Design review of an antibody Fv against a Cro/CI family regulator

The target is a Cro/CI family transcriptional regulator from Enterobacteriaceae, and the sequence used may be a single domain of it. The site is a mostly helical surface, with adjoining loops and a little strand.

Target sequence: MNQITLKEYVKEHGQVRAGAALGVTQIAISKALRAGREIFVVISEEGTVSAFENKAFPSKRRSDETRA

Starting design: VH: QVQLQQSGPRLVRPSQTLSLTCAISGDSINSRYVLWSWIRQSPSRGLEWLGRTGDFYFSDNDYAVSVKSRITVNPDTSRNQFTLQLNSVTPEDTALYYCARLKDTPSGNRFDYWGQGTLVTVSS VL: QSALTQPASVSGSPGQSITISCTGTSSDIGGLDNVSWYQQHPDKAPKVLLYDVSKRASGVSSRFSGSKSGNTASLTISGLQAEDQADYHCSSDTSDDETVFGGGTKLTVL

Modelled complex:
């Protein structure tokens, strides 16, 4: 499988296409890049595009894990 | 057909919290490629974006810098609706409040459905 | 704050073409292609006309067209009709992922 950073993927394809490939809004891609999130894009042999994010272990304290 | 139906009080006293609800029909609050937004309109400031939900499960809400310290937008998946809470209101918060759907797809980015509007007056 | 700048009013006669400008900065219109235009009749919610600078929303007449050059976007209405009398608002995303609107333009059809 081929793996590159989200920043590299966006540099090649743009934010709109990166959002489409990962099933999120272009705004979500823009925010992730601006925040410096450690996200990697994985391209399968079939051409399927997915991503994962490296996060510290253990995670941040629970008091700031509230999400919508 | 997507419809956004607003509800909430029309008169709020200074220093209190303004609370509005936007109920969604014809779409899901969890739909991909859409973000759910609050926008207000006054004669002096025109249209003013206040904030929006983030991608469900992926990103946080966004709020305009001018109101960030006082605003909360809360999605409610069980009722398929979202709310605006604006704390510590003043007469400067008197406006016509809209909820709107931001469509952010590969084909483009726009507010394609709007609620009917709620005129909120902040006065003693 | 740095709202997008639109003329307060414009006017035209039926059959004429008019253009409404929307000027921002390199942090919004100049740096992004997320310009949208909204038409608002009295006592009605805004309705999207154009998005991504020049794409027409579904059901919008080809008399409405959009463009941008540098920090300025433009809405052009050709073949002006009485029902075009309304307020027109531009919007753009910003590099900080906010949305900003212009002050609005009142179009009068004489």
């Amino acid at each position: 499988m081929n793996q590159i950073t989200l920043k590299e993927y966006v540099k090649e394809h743009g934010q709109v296409r990166a959002g489409a490939a990962l099933g999120v809004t272009q705004i979500a891609i823009s925010k992730a890049l601006r925040a410096g999130r450690e996200i990697f894009v994985v391209i399968s042999e079939e051409g399927t595009v997915s991503a994962f994010e490296n996060k510290a272990f253990p995670s941040k304290r629970r008091s700031d894990e509230t999400r919508a | 057909q997507v419809q956004l139906q607003q509800s909430g009080p029309r008169l709020v006293r200074p220093s209190q919290t303004l609370s509005l609800t936007c109920a969604i029909s014809g779409d899901s609050i969890n739909s991909r490629y859409v973000l759910w937004s609050w926008i207000r309109q006054s004669p002096s400031r025109g249209l003013e974006w206040l904030g929006r939900t983030g991608d469900f499960y992926f990103s946080d809400n966004d709020y305009a810098v001018s109101v960030k310290s006082r605003i909360t937008v809360n999605p409610d998946t069980s009722r398929n609706q979202f709310t605006l809470q604006l704390n510590s209101v003043t007469p400067e918060d008197t406006a016509l409040y809209y909820c709107a759907r931001l469509k952010d797809t590969p084909s483009g980015n726009r507010f394609d459905y709007w609620g009917q509007g709620t005129l909120v007056t902040v006065s003693s | 704050q740095s709202a997008l700048t639109q003329p307060a009013s414009v006017s035209g006669s039926p059959g004429q073409s008019i253009t409404i400008s929307c000027t921002g900065t390199s942090s919004d219109i100049g740096g992004l292609d997320n310009v949208s235009w909204y038409q608002q009749h009295p006592d009605k919610a805004p309705k999207v006309l154009l998005y991504d600078v020049s794409k027409r929303a579904s059901g919008v007449s080809s008399r409405f067209s959009g463009s941008k050059s540098g920090n300025t976007a433009s809405l052009t209405i050709s073949g002006l009709q009485a029902e075009d009398q309304a307020d027109y608002h531009c919007s753009s995303d910003t590099s900080d992922d906010e949305t900003v609107f212009g002050g609005g333009t009142k179009l009068t059809v004489l």

The site lies between target V16 and I39. Numbering runs sequentially along each chain and follows no antibody scheme. Every structure and outcome here is a prediction model's view of the interface, not a laboratory measurement. Each variant is compared with the working design, the best so far. At first that is the starting design, which the model cannot place reliably on the target.

The first variant combines heavy-chain Y to D at position 33, D to K at position 60 and N to V at position 109, one in each heavy-chain CDR. The old residues have no assignable contacts. After these mutations, the predicted affinity is lower, and they are dropped. The placement remains uncertain, so contacts cannot explain the loss, and no single mutation can be blamed.

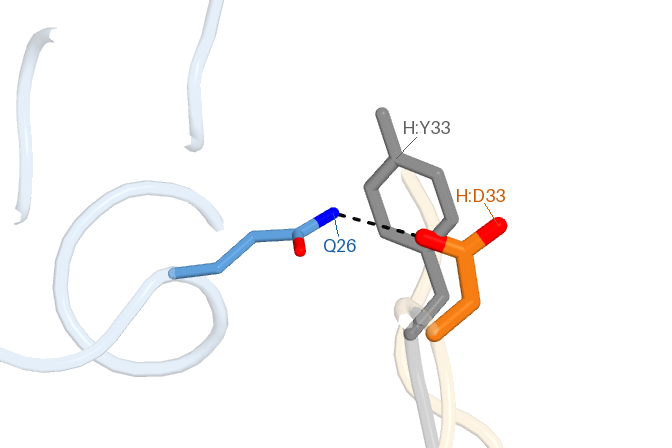
Heavy-chain Y to D at position 33 near target Q26, with the old binder laid onto the new pose; close-ups show old side chains in gray, new ones in orange and target residues in blue. Only one of the repeated predictions is pictured each time, with dashes for its possible hydrogen bonds; only those that persist from model to model count as bonds in the text.

The next variant makes heavy-chain R to E at position 52 and D to W at position 55, both in CDR-H2, with light-chain D to I at position 96 in CDR-L3. Again the original contacts are unknown. Modeling suggests that the binder loses affinity, and the working design stands. There is still no dependable complex from which to read a cause.

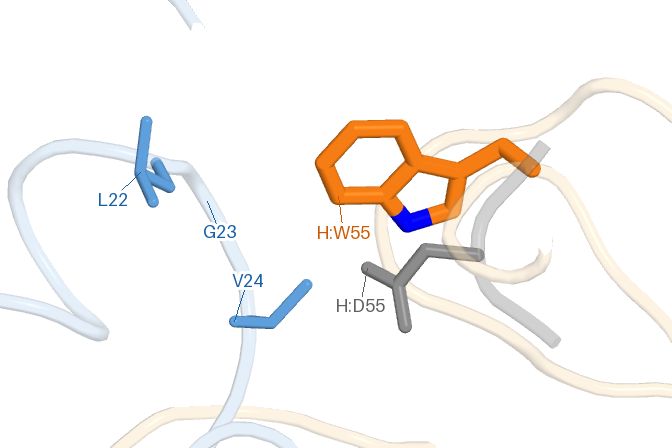
Heavy-chain D to W at position 55 near target L22, G23 and V24, with the old binder laid onto the new pose.

Another combination takes heavy-chain R to I at position 32 in CDR-H1, heavy-chain D to V at position 104 in CDR-H3, and light-chain V to G at position 53 in CDR-L2, all without known partners. Together they leave predicted binding basically where it was, and none is kept. Heavy-chain V104 rests against target T25 and I27, heavy-chain I32 grazes target G23, and light-chain G53 makes no consistent contact. Gains and losses could be canceling here.

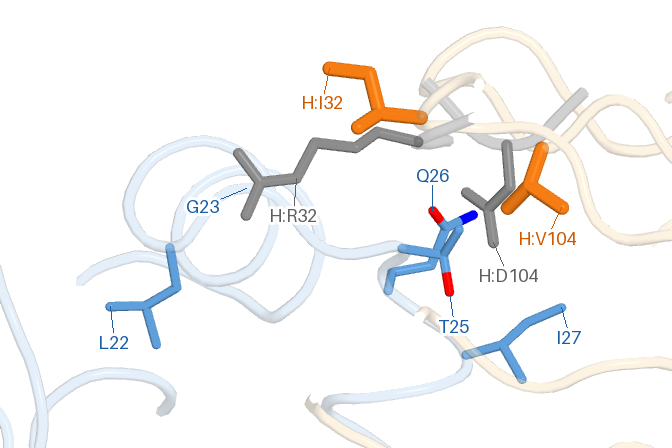
Heavy-chain D to V at position 104 and R to I at position 32, with target G23, T25, Q26 and I27.

Heavy-chain R to I at position 32 is then made alone on the starting design. After this mutation, the computed affinity is about the same, and the arginine stays. The isoleucine again only brushes target G23, probably too little contact for a hydrophobic side chain to pay off.

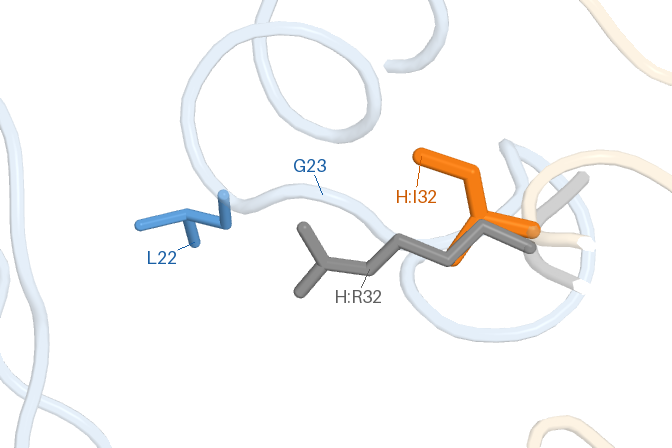
Heavy-chain R to I at position 32, with target L22 and G23.

Light-chain D to L at position 93 replaces a CDR-L3 aspartate whose contacts are undefined. In the model the binder gains affinity, and this variant becomes the working design. The leucine lies against target I27. A carboxylate is costly to strip of water beside a nonpolar side chain, so the likely benefit is that I27 now has a hydrophobic partner.

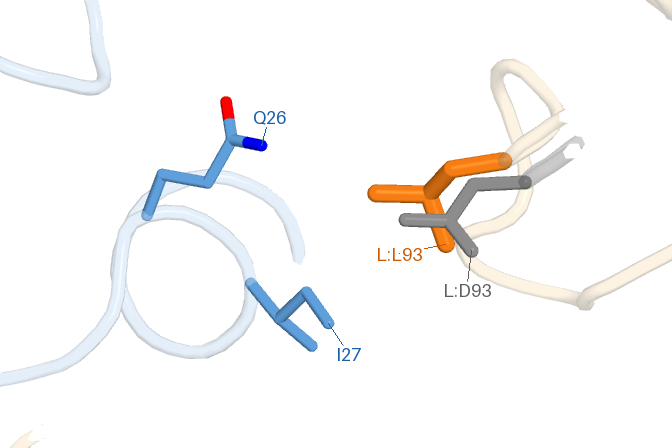
Light-chain D to L at position 93, with target Q26 and I27.

Heavy-chain P to V at position 106 changes a CDR-H3 proline that sits against target V16 and A20. Predicted binding hardly moves, and the proline is retained. Valine keeps the contact with V16 but not A20, which suggests that touching A20 matters little.

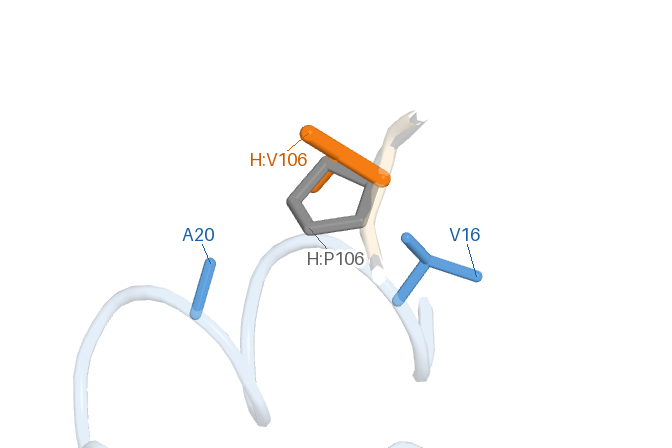
Heavy-chain P to V at position 106, with target V16 and A20.

Heavy-chain L to Y at position 35 alters a CDR-H1 leucine in contact with target T25 and I27. After the mutation, the expected affinity is lower, so the leucine stays. The model no longer settles on a placement for the binder. A plausible reading is that the larger, rigid tyrosine does not fit the space that leucine fills.

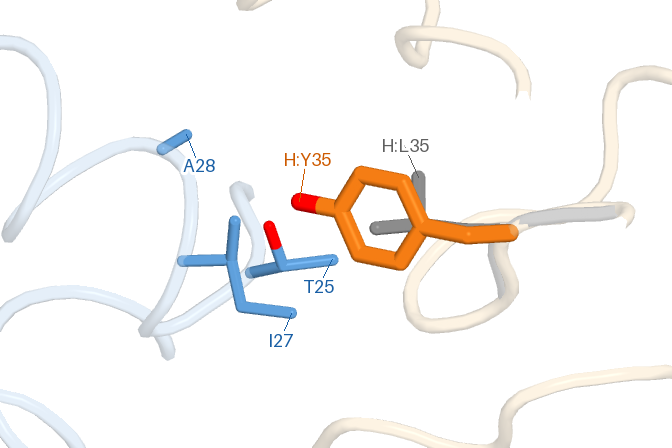
Heavy-chain L to Y at position 35, laid onto the earlier design's pose, with target T25, I27 and A28.

Heavy-chain N to I at position 109 replaces a CDR-H3 asparagine that lightly touches target Q26 and I27. Modeling suggests a gain in affinity, and the mutation joins the working design. The contacts do not explain it. The isoleucine only grazes Q26, while heavy-chain Y33 loses its hydrogen bond to the target A20 backbone, heavy-chain D104 loses its bond to target Q26, and heavy-chain P106 leaves A20. An effect on loop shape is possible.

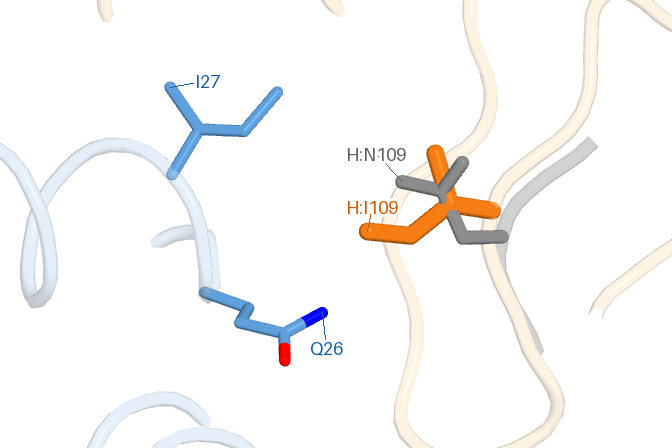
Heavy-chain N to I at position 109, with target Q26 and I27.

Heavy-chain S to D at position 59 changes a CDR-H2 serine in marginal contact with target A28, K31 and R62. This leaves modeled binding basically level, and the variant is not adopted. The aspartate meets target A28 and forms a salt bridge with K31, and heavy-chain F58 reaches target R37 and I39. However, heavy-chain D55 and P106 lose their packing against target T25 and V16, respectively, which may offset the new charge pair.

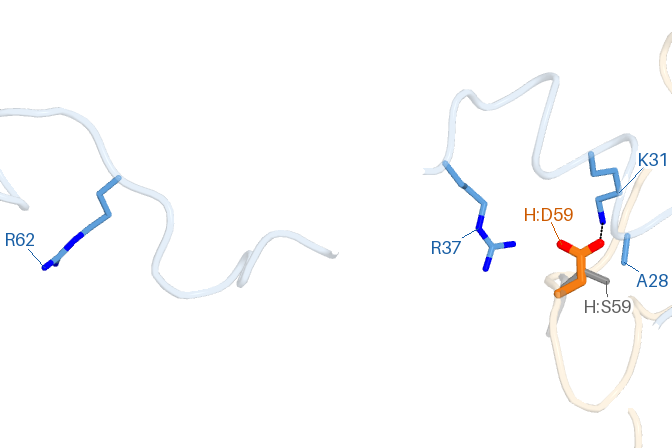
Heavy-chain S to D at position 59, with target A28, K31, R37 and R62.

Heavy-chain P to E at position 106 returns to the proline, which now contacts only target V16. After this mutation, the predicted affinity is about the same, and the working design is unchanged. Glutamate lies along target V16 and A20. Since proline, valine and glutamate fare alike, this position appears permissive.

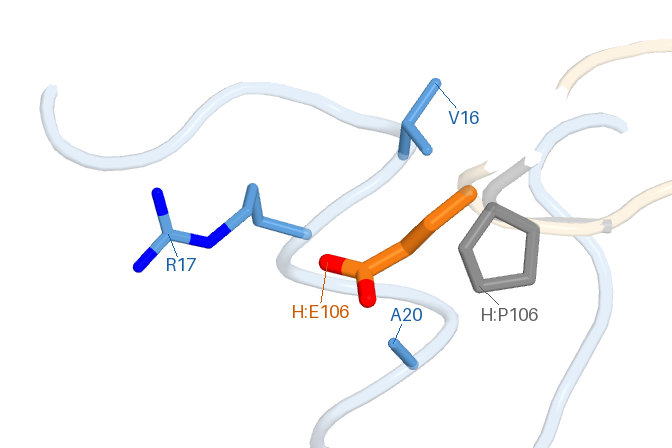
Heavy-chain P to E at position 106, with target V16, R17 and A20.

The next variant combines heavy-chain Y to G at position 57 and S to D at position 59 in CDR-H2 with T to D at position 105 in CDR-H3. The tyrosine and threonine have no stable target partners, and the serine skims target A28, K31 and R62. Modeling suggests that the binder gains affinity, and all three mutations enter the working design.

Heavy-chain D59 forms a salt bridge with target K31, and heavy-chain D105 makes a backbone hydrogen bond to target Q26. Heavy-chain G57 stays out of regular contact, and heavy-chain P106 leaves target V16. Because D59 alone makes little difference, the gain probably needs at least one of the other mutations, though neither is tested separately. Glycine may give CDR-H2 freedom to settle against the target.

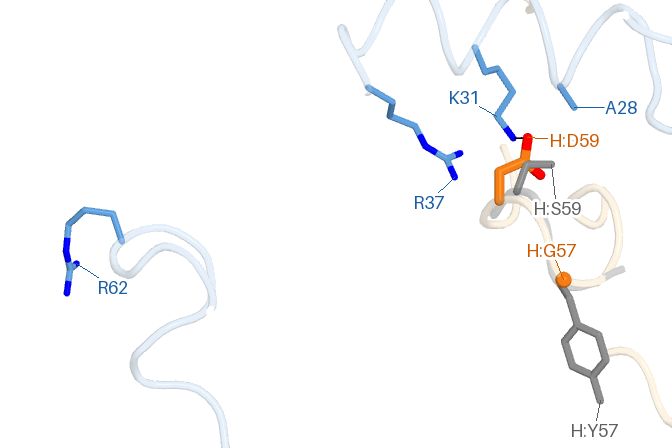
Heavy-chain S to D at position 59 and Y to G at position 57, with target A28, K31, R37 and R62.

Heavy-chain L to Y at position 102 replaces a CDR-H3 leucine that just reaches target I27. The mutation pushes predicted binding downward and is discarded. Tyrosine makes fuller contact with I27, but heavy-chain R52 loses that same residue and heavy-chain F58 loses target A32. The ring seems to win its contact by disturbing the surrounding fit.

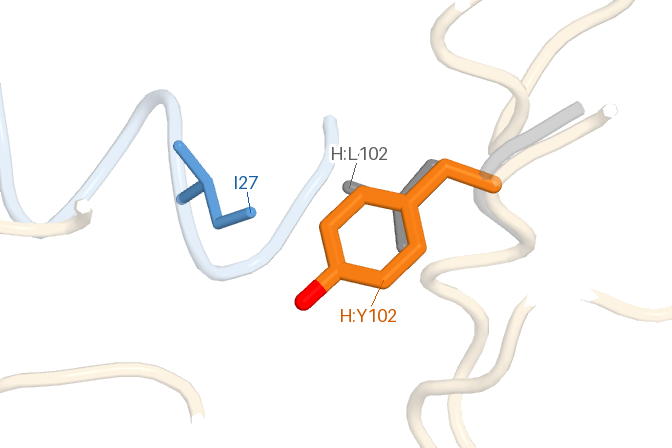
Heavy-chain L to Y at position 102, with target I27.

Heavy-chain L to D at position 102 changes the same leucine at the edge of target I27. After this mutation, the computed affinity is lower, and leucine is kept. Aspartate has no lasting contact with the target. With both a bulkier and a charged residue doing worse, the position appears to suit a medium-sized nonpolar side chain, even though its direct contact is slight.

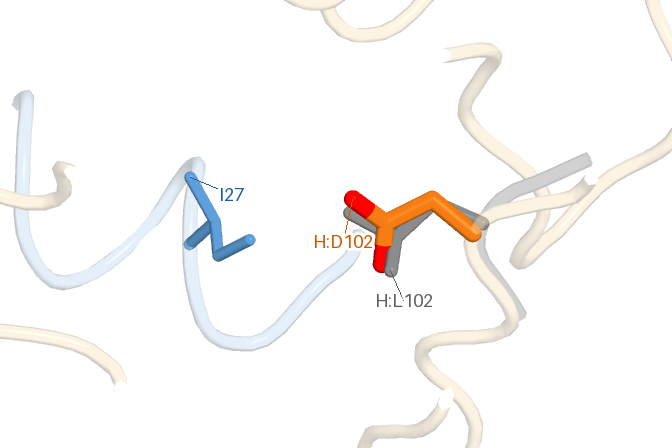
Heavy-chain L to D at position 102, with target I27.

Heavy-chain Y to L at position 33 changes a CDR-H1 tyrosine that lies over target G23 and V24. In the model the binder roughly retains its affinity, and the tyrosine stays. Leucine shifts to target V24 and T25, while heavy-chain F58 loses contact with target A28 and A32. The new packing may compensate for what is lost.

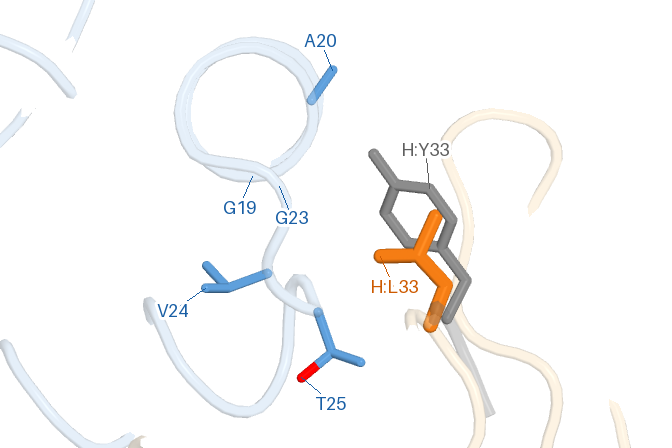
Heavy-chain Y to L at position 33, with target G23, V24 and T25.

Heavy-chain D to N at position 55 alters a CDR-H2 aspartate that hydrogen-bonds to the backbone and side chain of target T25 and fits against T25 and A28. This pushes expected binding downward, so the aspartate remains. Asparagine keeps only the bond to the T25 side chain. It is nearly the same size but swaps an acceptor oxygen for a donor group, which suggests that this spot depends on the carboxylate's hydrogen bonding.

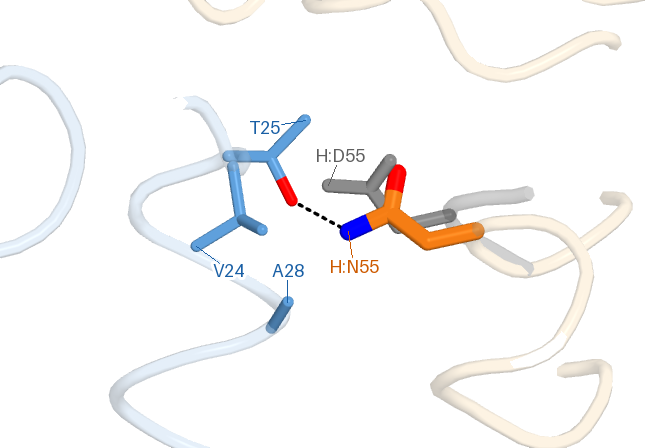
Heavy-chain D to N at position 55, with target V24, T25 and A28.

Heavy-chain Y to N at position 33 again replaces the tyrosine over target G23 and V24. After the mutation, the predicted affinity is about the same, and the working design stands. Asparagine makes only glancing contact with target V24 and T25. Taken with the leucine variant, this implies that the aromatic ring contributes little.

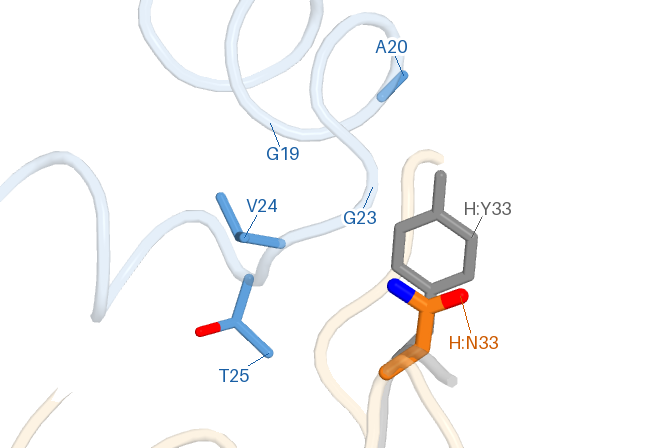
Heavy-chain Y to N at position 33, with target G23, V24 and T25.

The best design overall carries light-chain D to L at position 93, together with heavy-chain Y to G at position 57, S to D at position 59, T to D at position 105 and N to I at position 109. Its predicted binding is far better than that of the starting design, although the modeled interface is only moderately confident.

Final design: VH: QVQLQQSGPRLVRPSQTLSLTCAISGDSINSRYVLWSWIRQSPSRGLEWLGRTGDFGFDDNDYAVSVKSRITVNPDTSRNQFTLQLNSVTPEDTALYYCARLKDDPSGIRFDYWGQGTLVTVSS VL: QSALTQPASVSGSPGQSITISCTGTSSDIGGLDNVSWYQQHPDKAPKVLLYDVSKRASGVSSRFSGSKSGNTASLTISGLQAEDQADYHCSSLTSDDETVFGGGTKLTVL

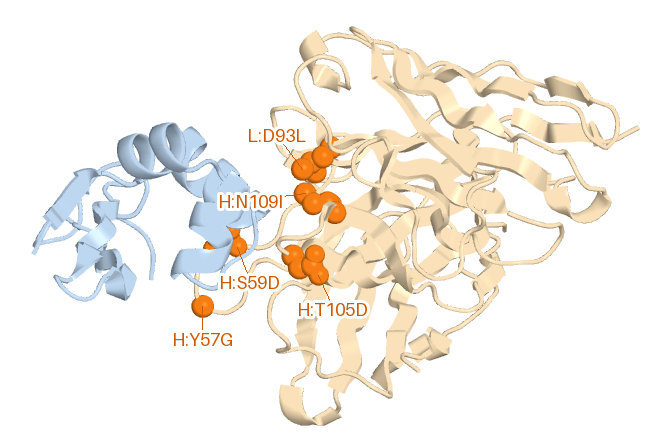
The whole final complex, with the target in pale blue, the binder in pale orange and side chains that differ from the start as orange spheres.

The predictions favor a binder that surrounds target I27 with medium-sized nonpolar side chains. Leucine suits light-chain position 93 and heavy-chain positions 35 and 102, and heavy-chain R52 also lies against I27. Nearby, isoleucine is preferred to asparagine at heavy-chain position 109, where it ends up against target Q26. Heavy-chain F58 covers target V24, A28 and A32, though no variant tests it.

Around that patch, the favored design is largely acidic. The best-supported case is heavy-chain D55, which hydrogen-bonds to target T25. In the final model, heavy-chain D104 bonds to the backbone of target Q26 and I27, heavy-chain D59 and D62 pair with target K31, and light-chain D97 pairs with target R34, but their individual value is not established. Heavy-chain G57, D59 and D105 are supported only as a set.

Heavy-chain positions 33 and 106 tolerate the single mutations tried and appear to offer the most freedom. The predictions argue against tyrosine at heavy-chain position 35 or 102, against aspartate at light-chain position 93 or heavy-chain position 102, and against trading the carboxylate at heavy-chain position 55 for an amide.